The starting design is a nanobody directed at a 4Fe-4S Mo/W bis-MGD-type domain-containing protein from the Terrabacteria group. All structures and binding changes here are computed by a model, not measured.

Target sequence: MSSNERKVTCLVCPRGCIMTVTSDLKVSGNFCARGIPYALQEVKEPKRNLTYVVKVAGKETPLPVRTDEMIAKHLIPEVVKILRQTVVQAPVAFNAVIIENVLGTGVNIISSAELK

Starting design: QVQLVETGGGLVQPGGSLRLSCTASGFTFYYHMMNWVRQAPGKGLEWLSRINSLGDKIKYADSVKGRFTISRDNAKNTLYLQMNSLQPDDTAVYFCAREPAYTIGSSLSFDSWGQGTQVTVSS

The two are predicted to dock like this:
């Protein structure tokens, strides 16, 4: 295994601070206080927002969708498989829940657009 | 084949503790929100607690909040319920229950259940 330190790139803002997290969970290298909770979450369980599209019955233009919270990074490939199989029917409201509780996470997949 | 097997039930005196386990097989355990449900003699089902796939979203029924602790070990495919300060009205068969990996539309249901384990709280 590597040393007692891990390197984490902060994704909170475009600055991209490179932070160090020690095995006793001390964070350094952040320019702002928001980097600390981000770095601690990343070493424990990395999470990401996901945006994607789903098919619309009878239409060529797909519907954009997103997660309503961040989701564990390692689940994203399986979420994408589910989304590739998903077909929705018009109409769809902005922010309508398309898939509830994806992969037992408590995170929903919601519409990023209105579809009439 | 989906299987859920509860263990750890038994007889305990009021104020005592028990730890229930539910071992899962035949499916990808960590894609599912998991629940504990109980049924007291002559009564309907009572939902107790639920834990998401990562273990970072947890809810309890008011009747058990502060006394029961749900946890999961995804590496061992096992769900746990630590029950403390047990009282006679906690006497029931305790089931673990699986939610589907996702739902299209609004629906809360349990699609798989264990056989249950008996917990009896009596002096």
């Amino acid at each position: 295994m590597s040393s007692n330190e891990r390197k984490v790139t902060c994704l909170v803002c475009p600055r991209g601070c490179i932070m160090t997290v020690t095995s006793d969970l001390k964070v350094s290298g952040n320019f702002c206080a928001r980097g600390i909770p981000y770095a601690l979450q990343e070493v424990k369980e990395p999470k990401r927002n996901l945006t994607y599209v789903v098919k619309v019955a009878g239409k060529e233009t797909p519907l954009p969708v997103r997660t309503d919270e961040m989701i564990a990074k390692h689940l994203i490939p399986e979420v994408v498989k589910i989304l590739r199989q998903t077909v929705v029917q018009a109409p769809v409201a902005f922010n309508a829940v398309i898939i509830e509780n994806v992969l037992g996470t408590g995170v929903n997949i919601i519409s990023s657009a209105e579809l009439k | 084949q989906v299987q859920l097997v509860e263990t750890g039930g038994g007889l305990v005196q009021p104020g005592g503790s028990l730890r229930l386990s539910c071992t899962a097989s035949g499916f990808t355990f960590y894609y599912h929100m998991m629940n504990w449900v109980r049924q007291a003699p002559g009564k309907g089902l009572e939902w107790l607690s639920r834990i998401n796939s990562l273990g970072d979203k947890i809810k309890y029924a008011d009747s058990v909040k502060g006394r029961f602790t749900i946890s999961r070990d995804n590496a061992k495919n096992t769900l746990y319920l630590q029950m403390n300060s047990l009282q006679p009205d906690d006497t029931a068969v305790y089931f673990c229950a699986r939610e589907p990996a996702y739902t299209i539309g609004s629906s809360l249901s349990f699609d798989s259940w264990g056989q249950g384990t008996q917990v009896t709280v009596s002096s």

Numbering runs sequentially along each chain rather than following an antibody scheme. Residues belong to the binder unless marked as the target's.

All three binding loops (CDRs) meet the target loop from Ile99 to Gly106, with Tyr31, Ser53, Ala101 and Thr103 forming backbone-to-backbone hydrogen bonds. Tyrosines in CDR1 and CDR3 rest against nearby helical residues, while CDR2's Asp56 and Lys57 form salt bridges with target Lys47 and Glu69, respectively. Each trial edits the baseline, the best design so far.

## Trial 1

In CDR1, Tyr30 hydrogen-bonds to target His74 and touches target Leu75, while Tyr31 lies against target Leu75, Glu78 and Leu103. What does Tyr30→Lys/Tyr31→Gln do?

Result: The pair is expected to reduce affinity. No reliable pose emerges, so lost aromatic packing is only a possible explanation.

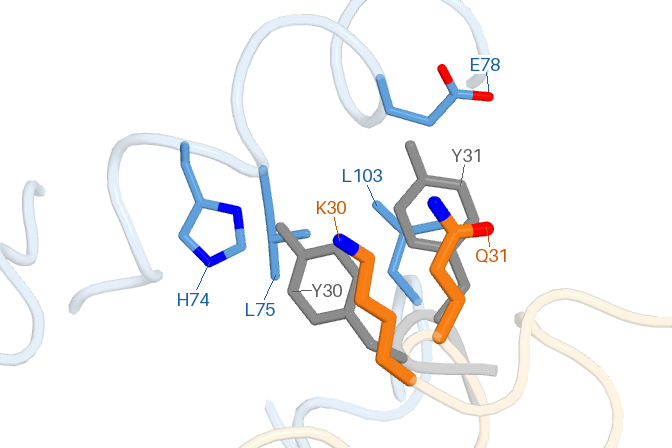
Tyr30→Lys/Tyr31→Gln, with old side chains gray, new ones orange, and target His74, Leu75, Glu78 and Leu103 blue. In every panel, a dashed line is a polar contact in that particular model; the description keeps to bonds found in a majority of the models.

## Trial 2

In CDR2, Leu54 touches target Glu45 and Ala72, and Lys57 pairs with target Glu69. How does Leu54→His/Lys57→Arg fare?

Result: Although arginine keeps the positive charge, these edits are expected to reduce affinity. The complex is too uncertain to show why.

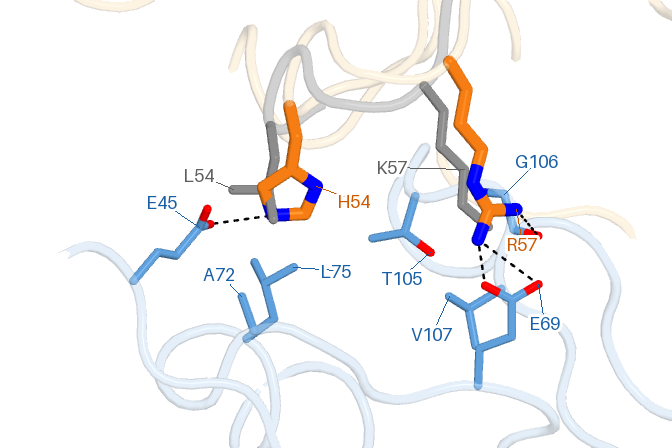
Leu54→His/Lys57→Arg near target Glu45, Glu69 and Ala72.

## Trial 3

Tyr31 covers target Leu75, Glu78 and Leu103, Ser53 bonds to the backbone of target Leu103 and Gly104, and CDR3's Ile104 grazes target Ile98 and Ile99. What follows from Tyr31→Arg/Ser53→Tyr/Ile104→Thr?

Result: Predicted affinity is about unchanged, and the baseline stays. Arg31 forms a salt bridge with target Glu78, Tyr53 reaches target Ala72 and Leu75, and Thr104 remains peripheral. These gains may offset the lost Tyr31 packing and Ser53 side-chain bonds.

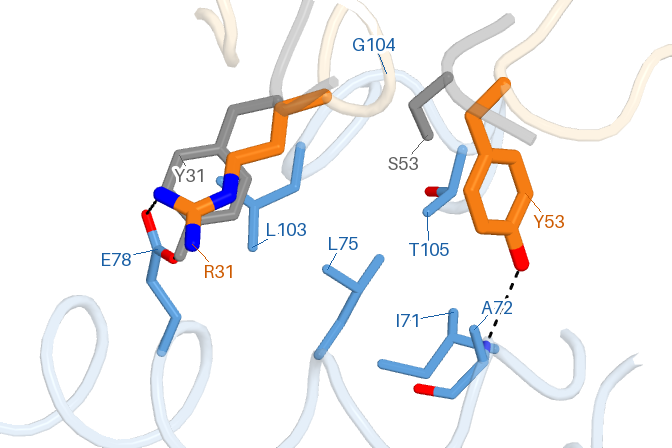
Tyr31→Arg/Ser53→Tyr among target Ala72, Leu75, Glu78 and Gly104.

## Trial 4

CDR3's Ala101 pairs its backbone with target Leu103 and Gly104. What happens with Ala101→Gln?

Result: This edit is expected to enhance affinity and joins the baseline. Gln101 keeps both bonds and adds packing against target Leu103, suggesting that an uncharged polar side chain fits beside this loop.

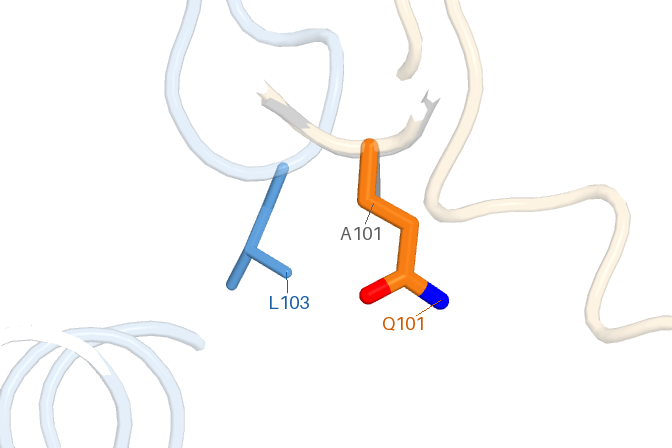
Ala101→Gln beside target Leu103.

## Trial 5

CDR2's Asn52 touches target Thr105 and bonds to its backbone, while Leu54 meets target Glu45 and Ala72. What is the effect of Asn52→Arg/Leu54→Asp?

Result: Together they are expected to reduce affinity greatly. No dependable pose is available, but arginine might crowd the loop, and aspartate might repel target Glu45.

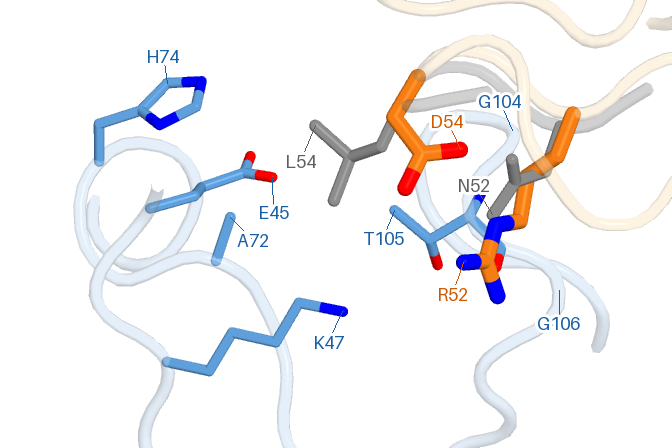
Asn52→Arg/Leu54→Asp near target Glu45, Ala72 and Thr105.

## Trial 6

Lys57 pairs with target Glu69 and bonds to the backbone of target Gly106. How does Lys57→Ile compare?

Result: Isoleucine is expected to reduce affinity. It only brushes target Thr105, and losing both polar interactions is the likely cost.

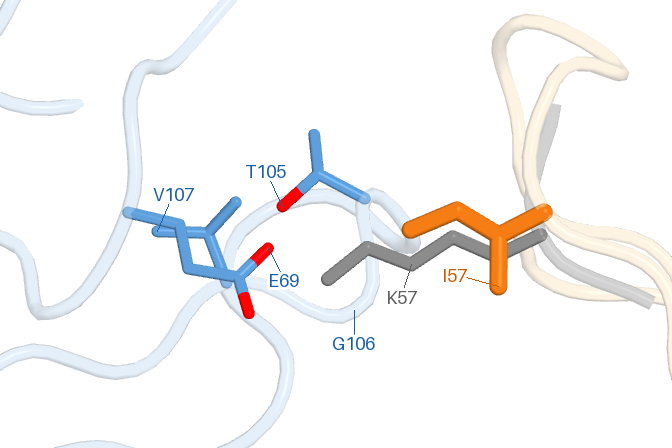
Lys57→Ile with target Glu69, Thr105 and Gly106.

## Trial 7

In CDR3, Tyr102 rests on target Ile82 and Ile99, while Ser107 has no lasting contact. What does Tyr102→Asn/Ser107→Gly change?

Result: The combination is expected to reduce affinity. Asn102 contacts target Val102 and Leu103 instead, while Glu99 and Gln101 each lose a hydrogen bond. A small polar residue probably covers the two isoleucines poorly, though glycine may also loosen CDR3.

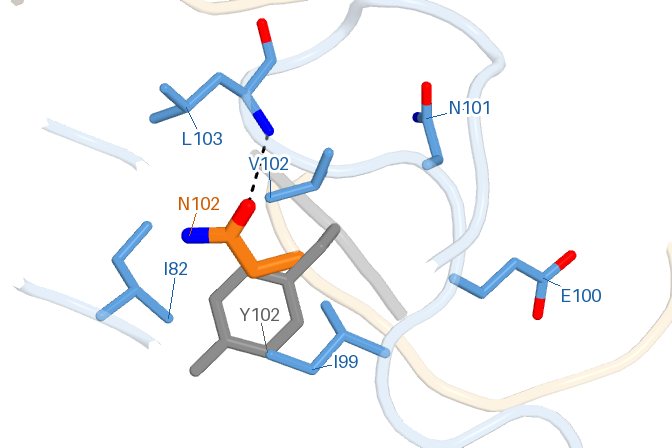
Tyr102→Asn near target Ile82, Ile99 and Val102, with the old binder overlaid on the new pose.

## Trial 8

Tyr30 contacts target His74 and Leu75, whereas Ser107 lacks a steady partner. Where does Tyr30→His/Ser107→Lys lead?

Result: The pair is expected to enhance affinity, and both edits carry forward. His30 only grazes target Leu103, and Lys107 finds no stable contact, so the contacts leave this gain unexplained.

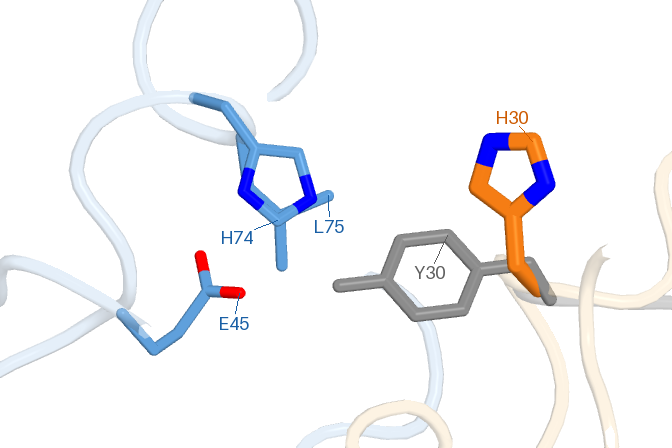
Tyr30→His with target Glu45, His74 and Leu75.

## Trial 9

CDR2's Arg50 skims target Asn101, Thr103 bonds to target Glu100 through backbone and side chain, and Ile104 grazes target Ile98 and Ile99. What comes of Arg50→Lys/Thr103→Val/Ile104→Leu?

Result: These edits are expected to reduce affinity. Lys50 has no steady contact, Val103 meets target Ile99, and Leu104 engages target Val88 and Ile98. CDR3 appears to shift, and losing the hydrogen bonds at binder positions 99, 101 and 103 may outweigh the new contacts.

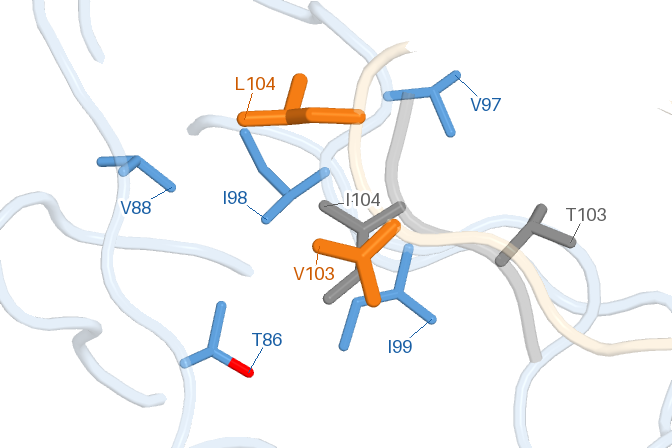
Thr103→Val/Ile104→Leu near target Val88, Ile98 and Ile99, with the old binder overlaid on the new pose.

## Trial 10

Asn52 bonds to target Thr105, CDR3's Glu99 to target Asn101, and Gln101 to target Leu103 and Gly104. How does Asn52→Thr/Glu99→Thr/Gln101→Ser fare?

Result: Expected to enhance affinity, this set becomes the baseline. Both threonines keep some contact but lose those hydrogen bonds, while Ser101 retains its backbone pairing. Leu54 trades target Ala72 for target His74 and Leu75. Smaller side chains may let the binder settle better, though no single edit can be credited.

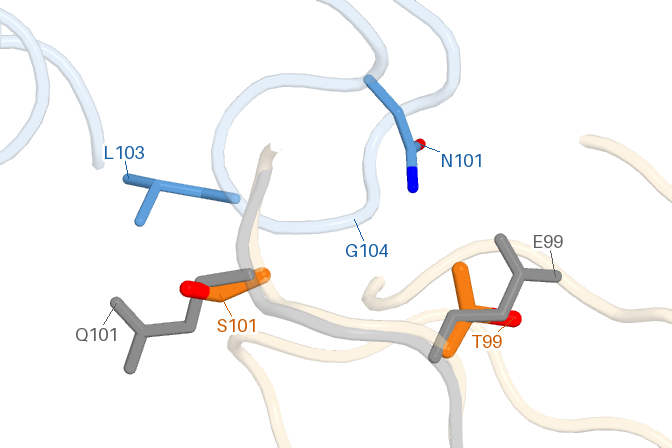
Glu99→Thr/Gln101→Ser beside target Asn101, Leu103 and Gly104.

## Trial 11

Lys57 pairs with target Glu69, Tyr102 covers target Ile82 and Ile99, and CDR3's Ser106 skims target Glu100. What does Lys57→Glu/Tyr102→Met/Ser106→Asn do?

Result: It is expected to reduce affinity sharply. Met102 still meets both isoleucines and Asn106 stays peripheral, but Glu57 puts a negative charge beside target Glu69. Repulsion probably contributes, as may the loss of Thr103's side-chain bond.

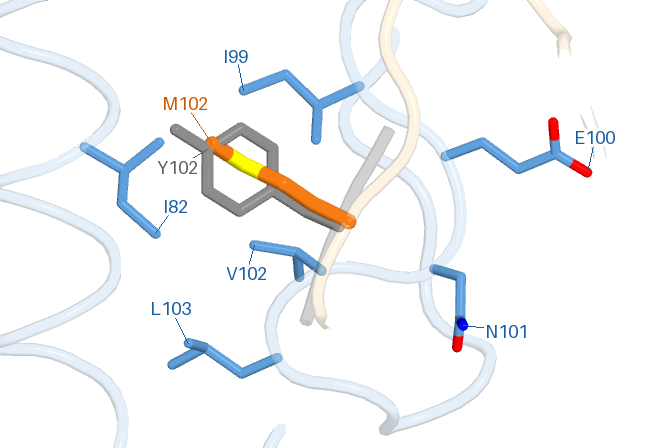
Tyr102→Met with target Ile82, Ile99 and Glu100.

## Trial 12

Ser101 pairs its backbone with target Leu103 and Gly104. What is the effect of Ser101→Gly?

Result: Removing the side chain is expected to reduce affinity. Both bonds persist, but Leu54 leaves target Glu45 and Thr103 loses its side-chain bond to target Glu100. Glycine's flexibility may make CDR3 less well organized.

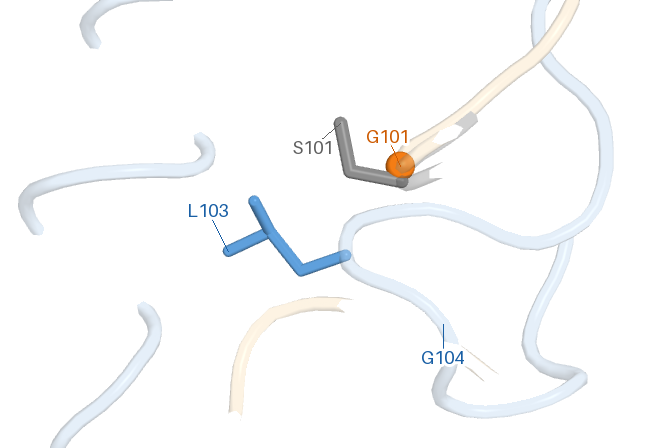
Ser101→Gly beside target Leu103 and Gly104.

## Trial 13

Ser53 bonds to target Leu103 and Gly104, Thr99 grazes target Asn101, and Tyr102 lies on target Ile82 and Ile99. How does Ser53→Ile/Thr99→Gln/Tyr102→Phe compare?

Result: A large reduction in affinity is expected. Gln99 and Phe102 keep similar contacts, while Ile53 exchanges serine's side-chain bonds for packing against target Leu75 and Thr105. Leu54 loses target His74 and Leu75, so a displaced CDR2 may be part of the cost.

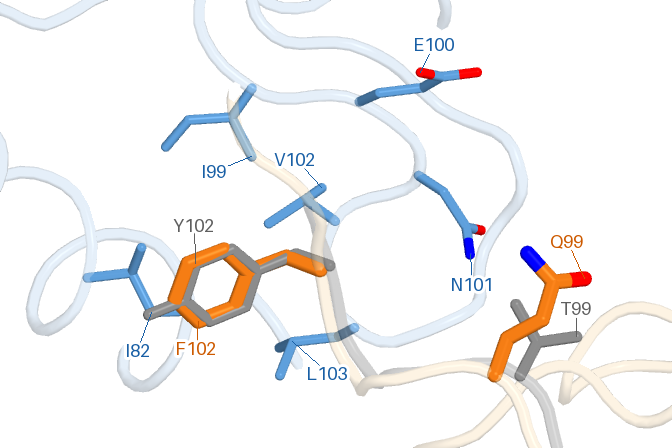
Thr99→Gln/Tyr102→Phe near target Ile82, Ile99 and Asn101.

## Trial 14

CDR1's His32 brushes target Leu103 and Gly104, Ser101 bonds to both, and Leu54 touches target Glu45, His74 and Leu75. What follows from His32→Ile/Leu54→Met/Ser101→Ile?

Result: The three edits are expected to reduce affinity greatly. Existing contacts survive, and Ile101 even adds packing against target Leu103, so the contacts do not explain the drop.

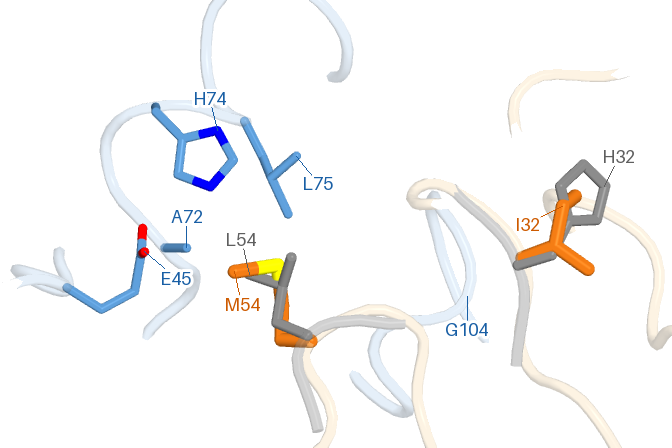
His32→Ile/Leu54→Met among target Glu45, His74, Leu75 and Gly104.

## Trial 15

Thr103 bonds to target Glu100, and Ile104 lightly touches target Ile98 and Ile99. What does Thr103→Val/Ile104→Leu do on this baseline, with Arg50 retained?

Result: The pair is expected to reduce affinity. Leu104 settles against target Ile99, and Val103 keeps the backbone bond. Valine has threonine's shape without its hydroxyl, so the missing side-chain bond to target Glu100 is a plausible cause.

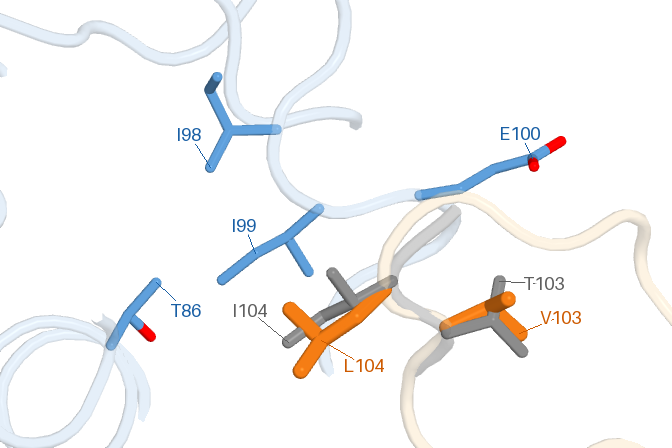
Thr103→Val/Ile104→Leu beside target Ile98, Ile99 and Glu100.

## Trial 16

Tyr31 covers target Leu75, Glu78 and Leu103, Ile104 skims target Ile98 and Ile99, and CDR3's Gly105 grazes target Glu100. What comes of Tyr31→Asn/Ile104→Asn/Gly105→Ile?

Result: This set is expected to reduce affinity steeply. Asn31 bonds to target Glu78 but leaves the leucines, neither Asn104 nor Ile105 holds a contact, and Thr103 loses its side-chain bond. Weakened contacts in both loops may add up.

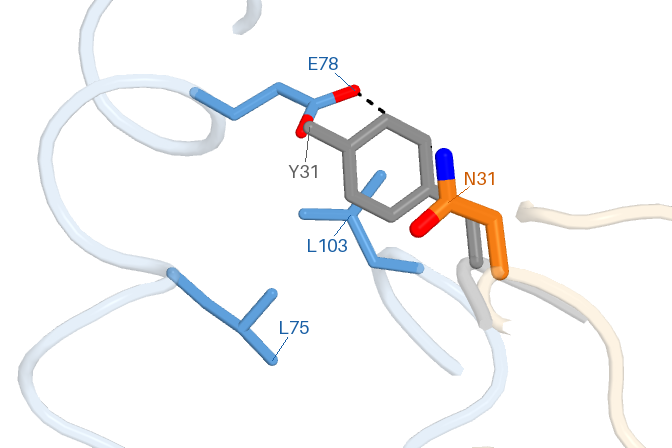
Tyr31→Asn with target Leu75, Glu78 and Leu103.

## Trial 17

His32 lightly touches target Leu103 and Gly104, while CDR3's Leu108 has no regular target partner. How does His32→Ser/Leu108→Asn fare?

Result: Reduced affinity is expected. Contacts at the edited positions hardly change, but Ser101 loses its backbone pairing and bonds to target Glu100 instead. One or both original residues may support CDR3's shape.

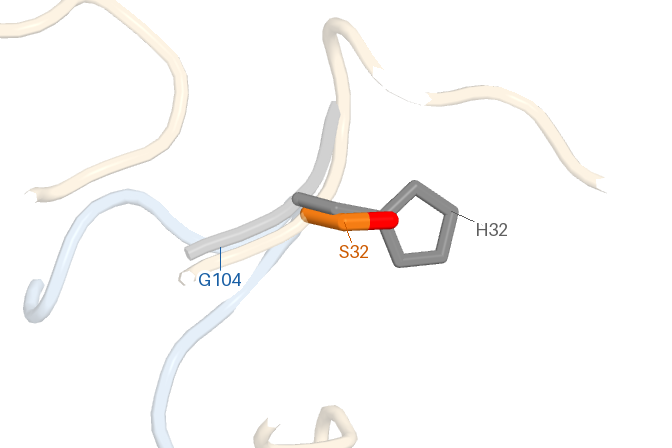
His32→Ser beside target Gly104.

## Trial 18

Tyr102 rests on target Ile82 and Ile99, and Gly105 skims target Glu100. What happens with Tyr102→Met/Gly105→His?

Result: The edits are expected to reduce affinity greatly. Both positions keep their contacts, but Thr103 loses its side-chain bond and Leu54 leaves target His74. The ring, the glycine or both may help seat CDR3.

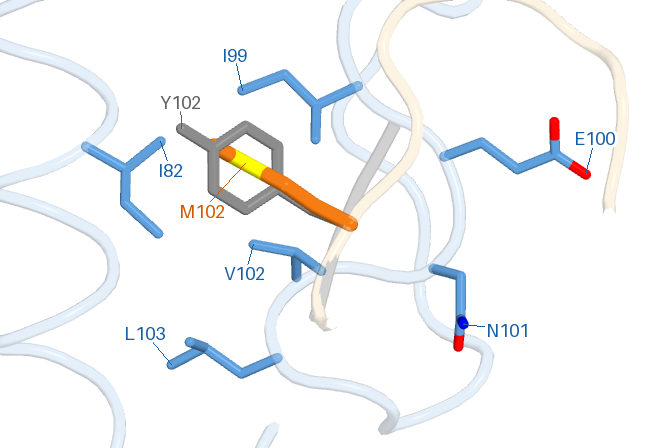
Tyr102→Met near target Ile82, Ile99 and Glu100.

## The final design

The best design comes from trial 10 and carries Tyr30→His/Asn52→Thr/Glu99→Thr/Ala101→Ser/Ser107→Lys. These edits are expected to enhance affinity greatly over the start, and the interface is predicted with moderate confidence.

Final sequence: QVQLVETGGGLVQPGGSLRLSCTASGFTFHYHMMNWVRQAPGKGLEWLSRITSLGDKIKYADSVKGRFTISRDNAKNTLYLQMNSLQPDDTAVYFCARTPSYTIGSKLSFDSWGQGTQVTVSS

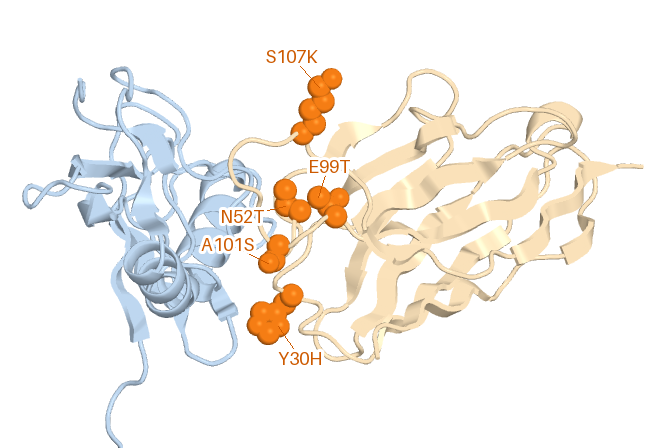
The final complex, with the target pale blue, the binder pale orange and side chains that differ from the start as orange spheres.

## What this target wants

The predictions favor backbone pairing between binder positions 31, 53, 101 and 103 and the target loop containing Glu100, Leu103 and Gly104. Uncharged polar side chains suit this region: Thr52, Ser53, Ser101 and Thr103, whose hydroxyl reaches target Glu100. At binder position 101, single edits rank glutamine above alanine and serine above glycine.

Around that core, the predictions favor Tyr31 and Leu54 against target Leu75, Tyr102 over target Ile82 and Ile99, and Lys57 opposite target Glu69. Asp56 complements target Lys47, although it is never varied.

They disfavor isoleucine at binder position 57 and glycine at 101. Combined edits also suggest avoiding acidic residues at binder positions 54 and 57, and replacements of His32, Tyr102, Thr103 or Gly105. Added hydrophobic contact does not by itself ensure higher predicted affinity, particularly when it costs hydrogen bonds to the target loop.